Biochemist: This site on CsiE, a stationary phase inducible protein from Enterobacteriaceae, mixes charged arginines with greasy leucines. How does an antibody accommodate both?

The target is MMSTLAPPSVLSAPQRRCQVLLTLFLPGQIATTQTFSSLNGVDDATVQEDIIGAGLEIQRYHRLTIATAQNGGYAIEGTPLNQRLCLLQWLRRGLRICPTFIAQHFTPTLKNCS

The starting Fv is VH: EVKLHQSGAELVNPGASVKISCKAPGYTFLNNDMEWVKQRPGHGLEWIGEIDLEDGSTNYNEKFKDKATFTADTSSNTAYMQLSSLTSDDSAVYYCAKWNFIYWGQGTTVTVSS VL: DIELTQSPSSMYASLGERVTITCKASQDGLAYRNWFQQKPGKSPKTLIYHLDNLMDGVPSRFSGSGSGQDYSLIISSLEFEDMGIYYCLQLLIETITFGGGTKLELK

Predicted structure:
């Protein structure tokens, strides 16, 4: 209780979008609006804004889209080459702006790329 | 067509500092990383590091972290690299590059007088 | 140490000859891998991005291939304007490394 008097850390919009996008690359996950709201500590409206912003970015640079999958989650659609290039760019950015998230979720994935 | 324009050649004294600029076109690019590379005869090409032109975050090659300092002016799409405490080993051609090394600047020759 | 080993370091070849330049990465992993050409006194020119994707305006005699840790640049029939120095590079998540270069000269 007394230690909770400090304000919680608040992710910036670039940090939230980085974490949303990178989560979509994690294997074996179904990422929903709730996944992102829990991840980033924001409401569903903010999650929708973050998905739209991340989607616009990957569409422009990588010809990728974020789509609703059959199971109600989100998925990235596009060529395997463009997905790999997108992942590499965003991991490099994530090391600068979301280093804890990268350390928690992507170290094993980095070693298994081949 | 993307063209990166670097500042002109520099002749500088040992122990001084120099600042090199690299201007990207005013296009809206969501991949905002600017890369910096050193080229010396007999030593090949070395990656110095990178700066995100949007948020100013940096990543340095450990070899250069005490030599190079990156800044950016987002409003002009211009990146800067300052090299400090110059020695003859810093005499080289320095390149900027963007979009995962698809686009390269014309190079800036730095000569440190003996 | 993360290394990118390029071979040969130099070669002579005749017009019309098939030329192959090879790079070997010291580690597996997620990597973006390019080939670029540099002529004396000029800035680098990217030929191929991510193993085998030819840049617009690069002649079709250039091609790339690779899998795992090995990748190659191929010139199917050497022309005079192809002389210069060729480099591979790789973008890794934490660093970027370059091959040592291959100086290609006319025999």
């Amino acid at each position: 209780m007394m230690s909770t008097l400090a304000p919680p850390s608040v992710l910036s919009a670039p940090q939230r979008r980085c974490q949303v996008l990178l989560t979509l690359f994690l294997p074996g996950q179904i990422a929903t609006t709730q996944t992102f709201s829990s991840l980033n500590g924001v409401d569903d409206a903010t999650v929708q804004e973050d998905i739209i912003g991340a989607g616009l970015e990957i569409q422009r640079y990588h010809r990728l889209t974020i789509a609703t999958a059959q199971n109600g989650g989100y998925a990235i659609e596009g060529t395997p080459l463009n997905q790999r290039l997108c992942l590499l760019q965003w991991l490099r950015r994530g090391l600068r702006i979301c280093p804890t998230f990268i350390a928690q979720h992507f170290t094993p994935t980095l070693k298994n790329c081949s | 067509e993307v063209k990166l324009h670097q500042s002109g050649a520099e002749l500088v004294n040992p122990g001084a500092s120099v600042k090199i600029s690299c201007k990207a076109p005013g296009y809206t690019f969501l991949n905002n990383d600017m890369e910096w590379v050193k080229q010396r005869p007999g030593h090949g090409l070395e990656w110095i590091g990178e700066i995100d032109l949007e948020d100013g975050s940096t990543n340095y090659n450990e070899k250069f972290k005490d030599k190079a300092t990156f800044t950016a002016d987002t409003s002009s799409n211009t990146a800067y690299m300052q090299l400090s405490s110059l020695t003859s080993d810093d005499s080289a051609v320095y390149y900027c590059a963007k979009w995962n090394f698809i686009y390269w600047g014309q190079g800036t020759t730095v000569t440190v007088s003996s | 140490d993360i290394e990118l080993t390029q071979s040969p370091s130099s070669m002579y070849a005749s017009l019309g000859e098939r030329v192959t330049i090879t790079c070997k990465a010291s580690q597996d992993g997620l990597a973006y891998r390019n080939w670029f050409q540099q002529k004396p006194g000029k800035s680098p020119k990217t030929l191929i991005y991510h193993l085998d994707n030819l840049m617009d305006g690069v002649p079709s005699r250039f091609s790339g291939s690779g899998s795992g840790q090995d990748y190659s640049l191929i010139i199917s029939s050497l022309e005079f304007e192809d002389m210069g120095i060729y480099y591979c590079l790789q973008l890794l998540i934490e660093t970027i490394t370059f091959g040592g270069g291959t100086k290609l000269e006319l025999k």

Structural biologist: Every structure and binding effect here is a model's prediction, presumably a reasonable guess but never a measurement. HC and LC mark the binder's heavy and light chains, other residues are the target's, and each chain is numbered sequentially.

Biochemist: What does HC Ser57Tyr do?

Structural biologist: This CDR-H2 serine hydrogen-bonds to Arg96 and rests against it. With tyrosine, predicted binding is reduced. The complex cannot be placed reliably, so crowding by the ring is only a guess.

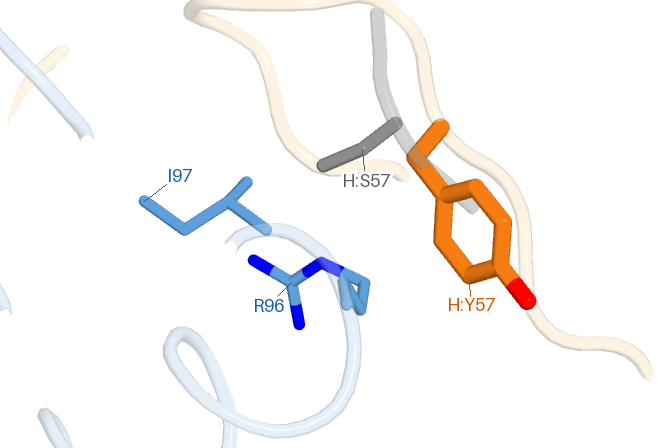
HC Ser57Tyr beside Arg96 and Ile97, with the old side chain gray, the new one orange and target residues blue. Throughout, dashed lines are the polar contacts of just the one model drawn; the text goes by what most predictions agree on, which may be fewer bonds.

Biochemist: And HC Phe29Asn?

Structural biologist: The phenylalanine, in CDR-H1, has no consistent target contact, and the mutation is predicted to be neutral. Asparagine only grazes Arg60 and Tyr61. The starting design stays.

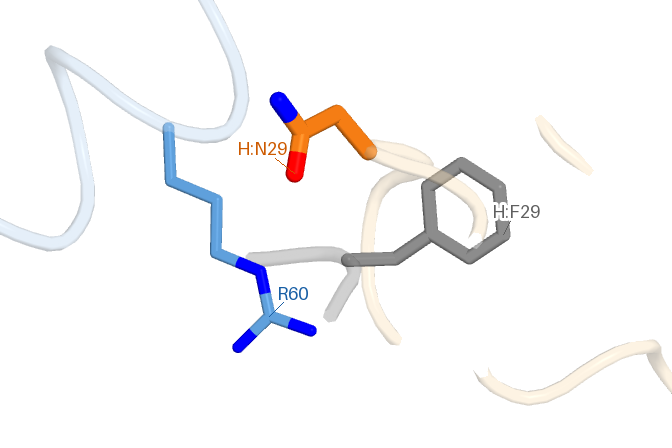
HC Phe29Asn near Arg60, with the old binder overlaid on the new pose.

Biochemist: What about HC Asn31Pro?

Structural biologist: The asparagine brushes Tyr61 and Gln89. The modelled interface improves, making this the running best. Proline sits against Tyr61, while HC Glu54 gains contact with Pro14 and a salt bridge to Arg17. The ring may steady the loop while offering Tyr61 a nonpolar surface.

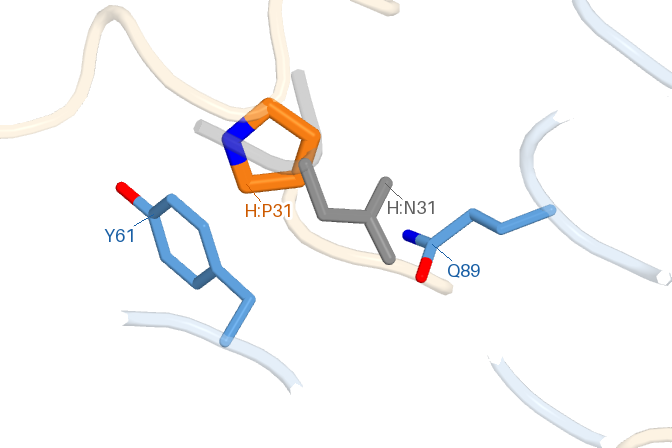
HC Asn31Pro with Tyr61 and Gln89.

Biochemist: How does LC Ile93Arg fare?

Structural biologist: This CDR-L3 isoleucine nestles among Leu88, Leu91, Leu110 and Cys113. Predicted binding is sharply reduced. No dependable pose emerges, but burying a charge among leucines would plausibly be costly.

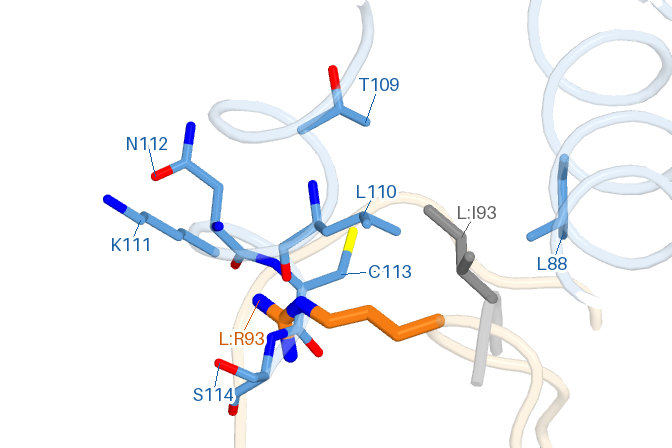
LC Ile93Arg overlaid on the earlier pose, near Leu88, Leu110 and Cys113.

Biochemist: And HC Pro31Ala?

Structural biologist: Proline leans on Tyr61, and replacing it is predicted to impair binding. Alanine still meets Tyr61, though HC Glu54 loses Pro14. That suggests proline's shape or backbone restraint matters beyond simply touching the tyrosine.

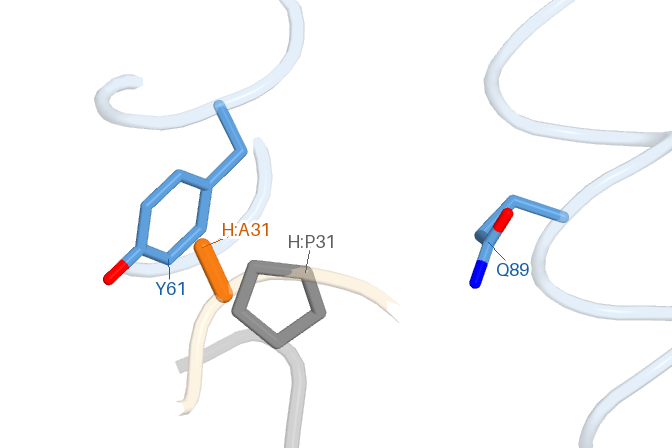
HC Pro31Ala with Tyr61 and Gln89.

Biochemist: What happens with HC Asn32Gln?

Structural biologist: The asparagine just reaches Arg93. Predicted binding is unchanged, so the mutation is not kept. Glutamine skims Tyr61 and Arg93, and HC Asp55 loses its Arg93 salt bridge, apparently at little cost.

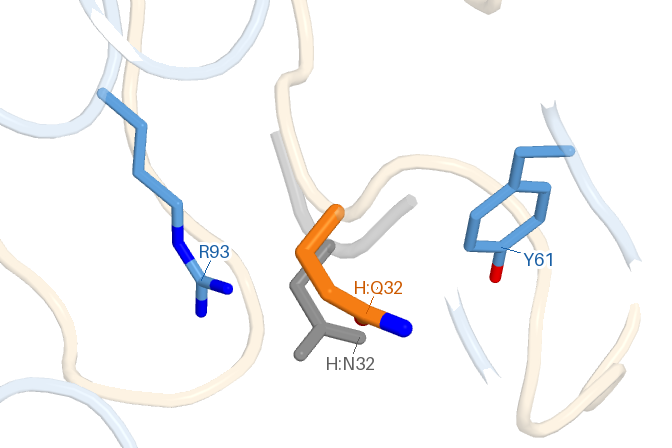
HC Asn32Gln with Tyr61 and Arg93.

Biochemist: What about LC Ile93Pro?

Structural biologist: Isoleucine again starts against the three leucines and Cys113. Proline is predicted to be beneficial and joins HC Pro31 in the running best. It contacts Leu88 and Leu110, so added packing does not explain the gain. Perhaps it stiffens the loop while, unlike arginine, keeping it nonpolar.

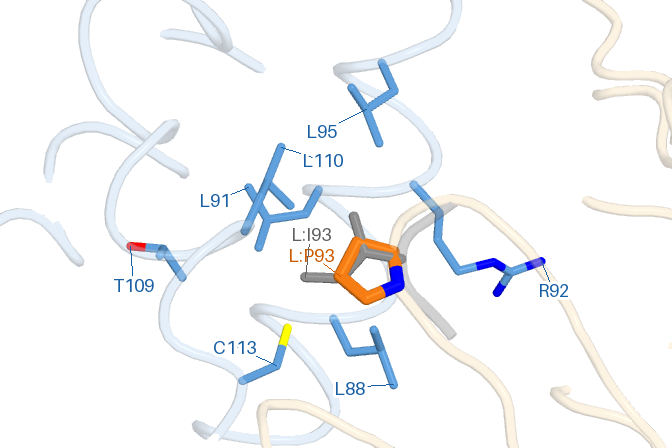
LC Ile93Pro amid Leu88, Leu91, Leu95 and Leu110.

Biochemist: And HC Leu30Thr/LC Gly29Met?

Structural biologist: Both original residues make backbone hydrogen bonds, the leucine to Tyr61 and the glycine to Arg84. The modelled interface deteriorates. Both bonds vanish, the replacements make only glancing contacts, and HC Pro31 leaves Tyr61. Either mutation could be responsible.

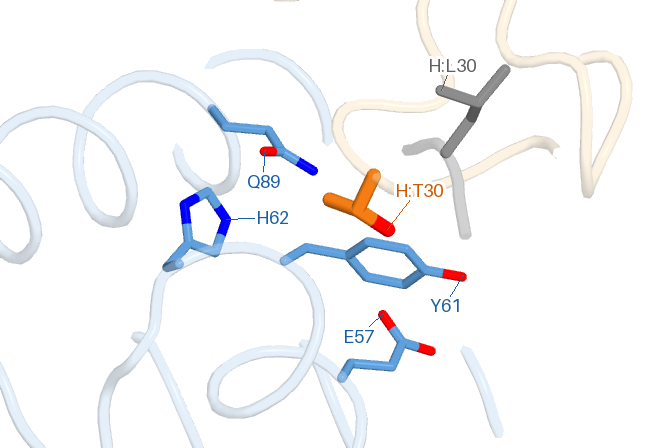
HC Leu30Thr with Glu57, Tyr61, His62 and Gln89.

Biochemist: How about HC Leu30Phe/LC His50Phe?

Structural biologist: The leucine has that Tyr61 bond, and the CDR-L2 histidine lies against Leu81 and Leu85. Together the mutations are predicted to be deleterious. HC Phe30 contacts Tyr61, His62 and Gln89, and LC Phe50 adds Arg84. However, the backbone bond goes, as do HC Pro31's contact with Tyr61 and HC Glu54's bridge to Arg17. The extra bulk may displace more useful interactions.

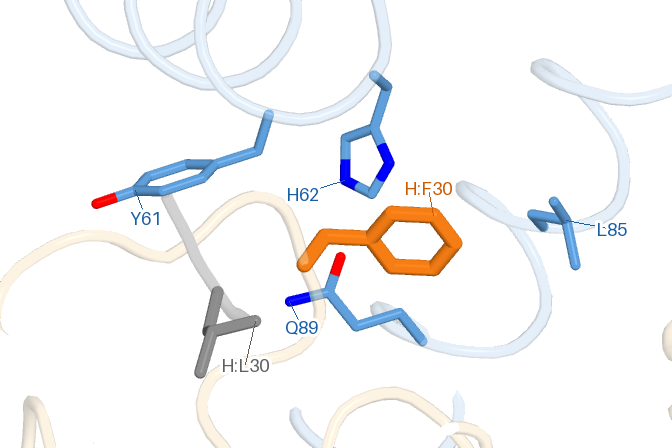
HC Leu30Phe near Tyr61, His62 and Gln89, with the old binder overlaid on the new pose.

Biochemist: What does HC Phe29Asn do in this background?

Structural biologist: Phenylalanine now rests on Arg60. Predicted binding is again unchanged, and the running best stands. Asparagine hydrogen-bonds to Arg60, possibly an even trade for the packing.

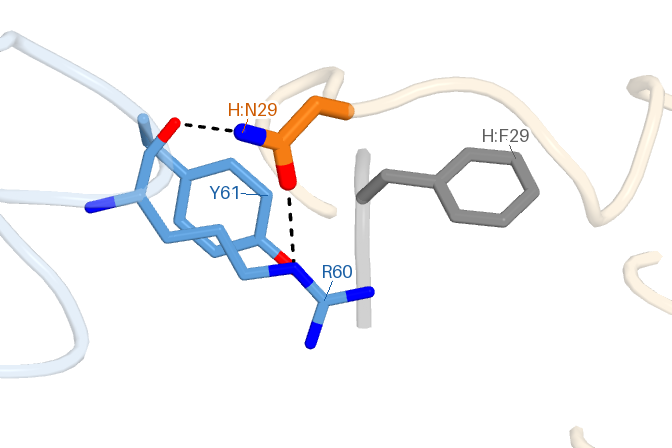
HC Phe29Asn with Arg60 and Tyr61.

Biochemist: And HC Asn59Trp?

Structural biologist: This asparagine lies alongside Arg96. The modelled interface deteriorates markedly. Tryptophan reaches Arg92, Leu95 and Arg96, but packing is lost between HC Glu50 and Arg96, HC Phe29 and Arg60, and HC Pro31 and Gln89. The indole may push the heavy chain out of position.

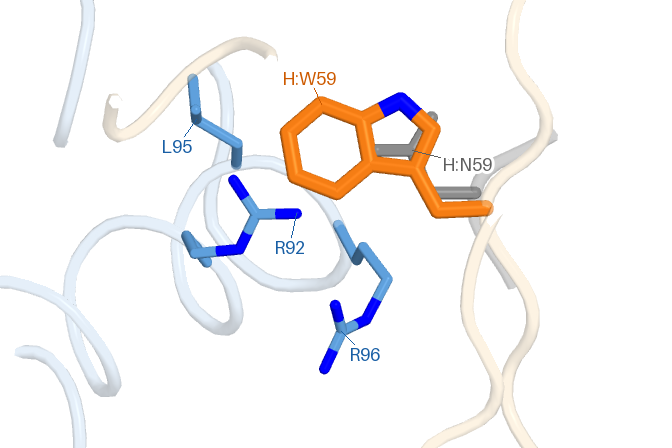
HC Asn59Trp with Arg92, Leu95 and Arg96.

Biochemist: What about LC Asn53Ser?

Structural biologist: The asparagine hardly meets Leu81. Serine is predicted to be neutral and is not carried forward. It makes no lasting target contact, as suits a peripheral position.

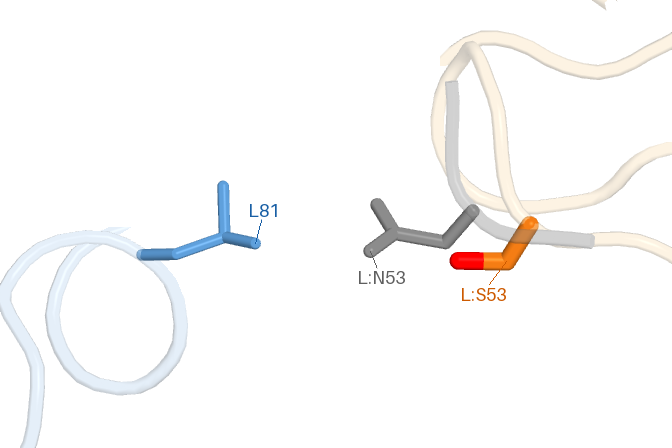
LC Asn53Ser near Leu81.

Biochemist: And LC Gly29Glu?

Structural biologist: Glycine's backbone bonds to Arg84. The mutation is predicted to impair binding. Glutamate merely brushes Arg84 and Cys113, with no salt bridge replacing that bond. This loop may need glycine's conformational freedom.

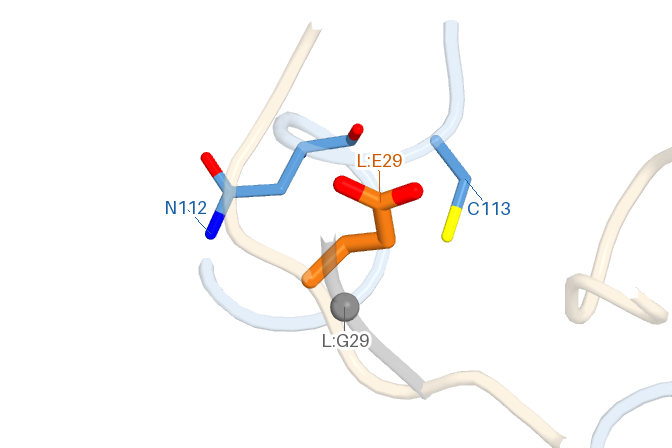
LC Gly29Glu with Asn112 and Cys113.

Biochemist: How does HC Phe29Ser/Ser57Arg fare?

Structural biologist: The phenylalanine touches Arg60, and the original serine bonds to Arg96. Predicted binding is greatly reduced. HC Arg57 brings positive charge close to Arg93, HC Ser29 scarcely reaches the target, and HC Leu30 and HC Pro31 lose their hold on Tyr61. Repulsion is plausible, but the mutations' effects cannot be separated.

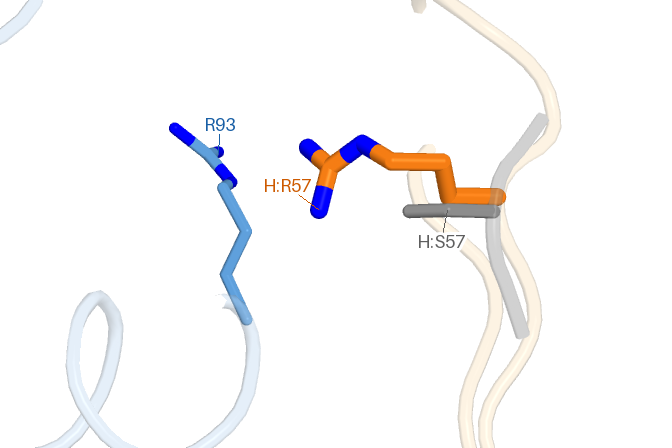
HC Ser57Arg near Arg93, with the old binder overlaid on the new pose.

Biochemist: What about LC Gly29Met/Pro93Asp?

Structural biologist: Glycine supplies the Arg84 bond, and proline contacts Leu88 and Leu110. The pair is predicted to be strongly deleterious, with no trustworthy pose. A carboxylate among leucines is suspect, although losing glycine may contribute too.

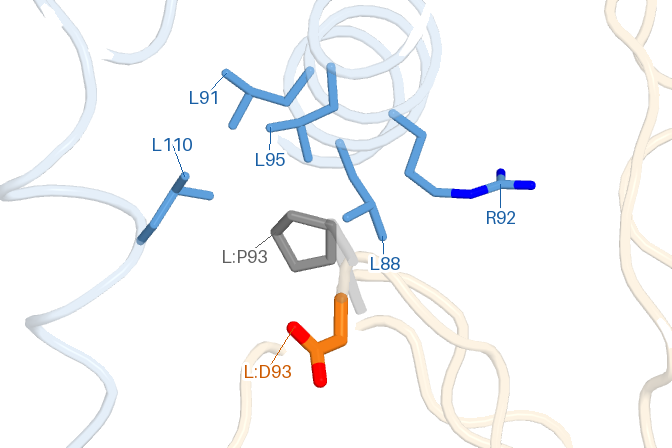
LC Pro93Asp overlaid on the earlier pose, near Leu88, Leu91 and Leu110.

Biochemist: And HC Thr58Glu?

Structural biologist: Threonine only grazes Arg96. Predicted binding is unchanged, as is the running best. Glutamate stays equally marginal, suggesting that an acid needs suitable geometry to exploit a nearby arginine.

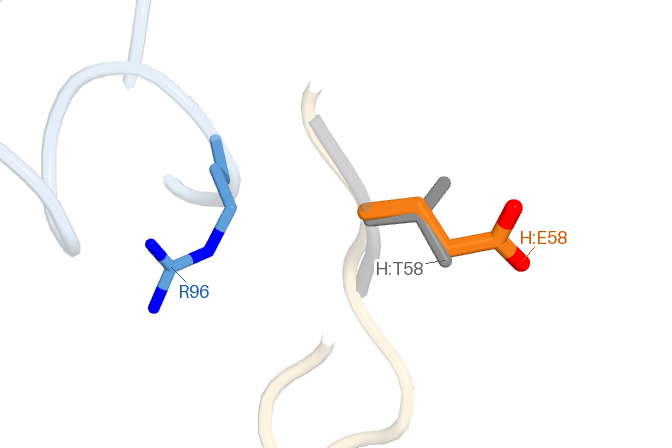
HC Thr58Glu near Arg96.

Biochemist: What does HC Pro31Lys/Thr58Ile do?

Structural biologist: Proline sits against Tyr61 and Gln89, with threonine at the fringe of Arg96. The modelled interface deteriorates severely. Lysine touches Tyr61 but approaches the like-charged Arg60, and HC Leu30's backbone bond disappears. Isoleucine remains peripheral, so repulsion and loss of the ring are plausible causes, though neither mutation is isolated.

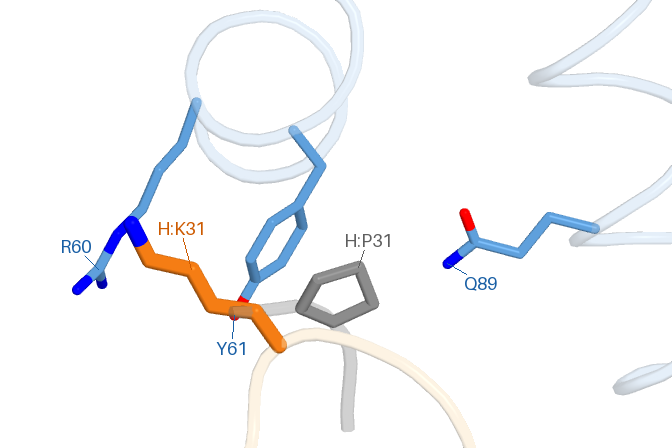
HC Pro31Lys with Arg60, Tyr61 and Gln89.

Biochemist: And HC Asp33Glu/LC Tyr32Val?

Structural biologist: The aspartate forms salt bridges with Arg92 and Arg96, and the tyrosine covers Leu85 and Leu88. Predicted binding is improved, giving a new running best. Glutamate bridges Arg93 and Arg96 and hydrogen-bonds to Gln89, although HC Asp52 loses Arg93. Valine keeps both leucines, and LC Ala31 gains a backbone bond to Arg84. The longer acid, the smaller hydrophobe or both may help.

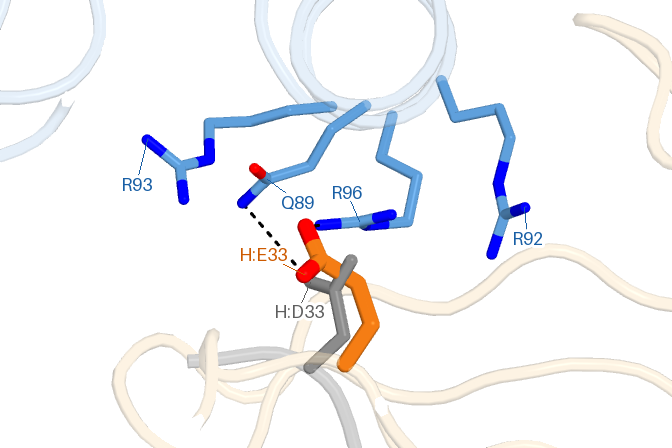
HC Asp33Glu with Gln89, Arg92, Arg93 and Arg96.

Biochemist: Which design is best overall?

Structural biologist: That one, carrying HC Asn31Pro/Asp33Glu and LC Tyr32Val/Ile93Pro. Its predicted binding is greatly improved over the start, and its interface is modelled with confidence.

Its sequence is VH: EVKLHQSGAELVNPGASVKISCKAPGYTFLPNEMEWVKQRPGHGLEWIGEIDLEDGSTNYNEKFKDKATFTADTSSNTAYMQLSSLTSDDSAVYYCAKWNFIYWGQGTTVTVSS VL: DIELTQSPSSMYASLGERVTITCKASQDGLAVRNWFQQKPGKSPKTLIYHLDNLMDGVPSRFSGSGSGQDYSLIISSLEFEDMGIYYCLQLLPETITFGGGTKLELK

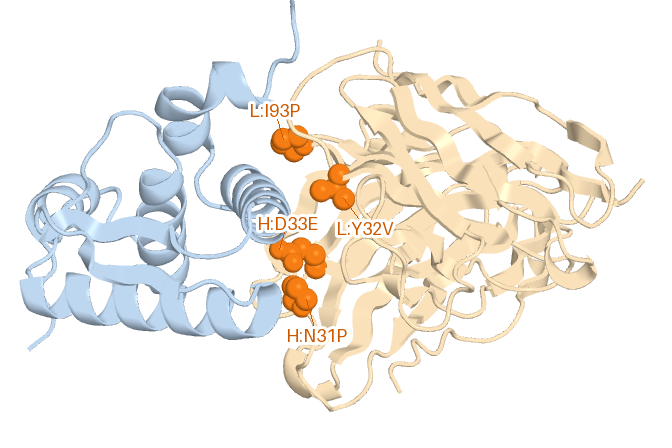
The final complex, with the target pale blue, the binder pale orange and side chains that differ from the start as orange spheres.

Biochemist: So what does this target want from a binder?

Structural biologist: The predictions favor well-placed carboxylates facing Arg92, Arg93 and Arg96, supplied by HC Glu33, HC Glu35, HC Glu50 and HC Asp52, with small, polar HC Ser57 and HC Asn59 beside Arg96. Around Arg60 and Tyr61, they favor backbone hydrogen bonds from HC Thr28 and HC Leu30, together with the ring of HC Pro31.

The leucine-rich surface suits nonpolar LC Leu30, LC Val32 and LC Pro93, while LC His50 and the backbone of LC Ala31 engage Arg84.

The predictions argue against charge at LC position 93, bulky rings at HC positions 57 and 59, and replacing LC Gly29. Less certainly, because those mutations come paired, they also disfavor replacing HC Leu30 or placing positive charge at HC positions 31 and 57.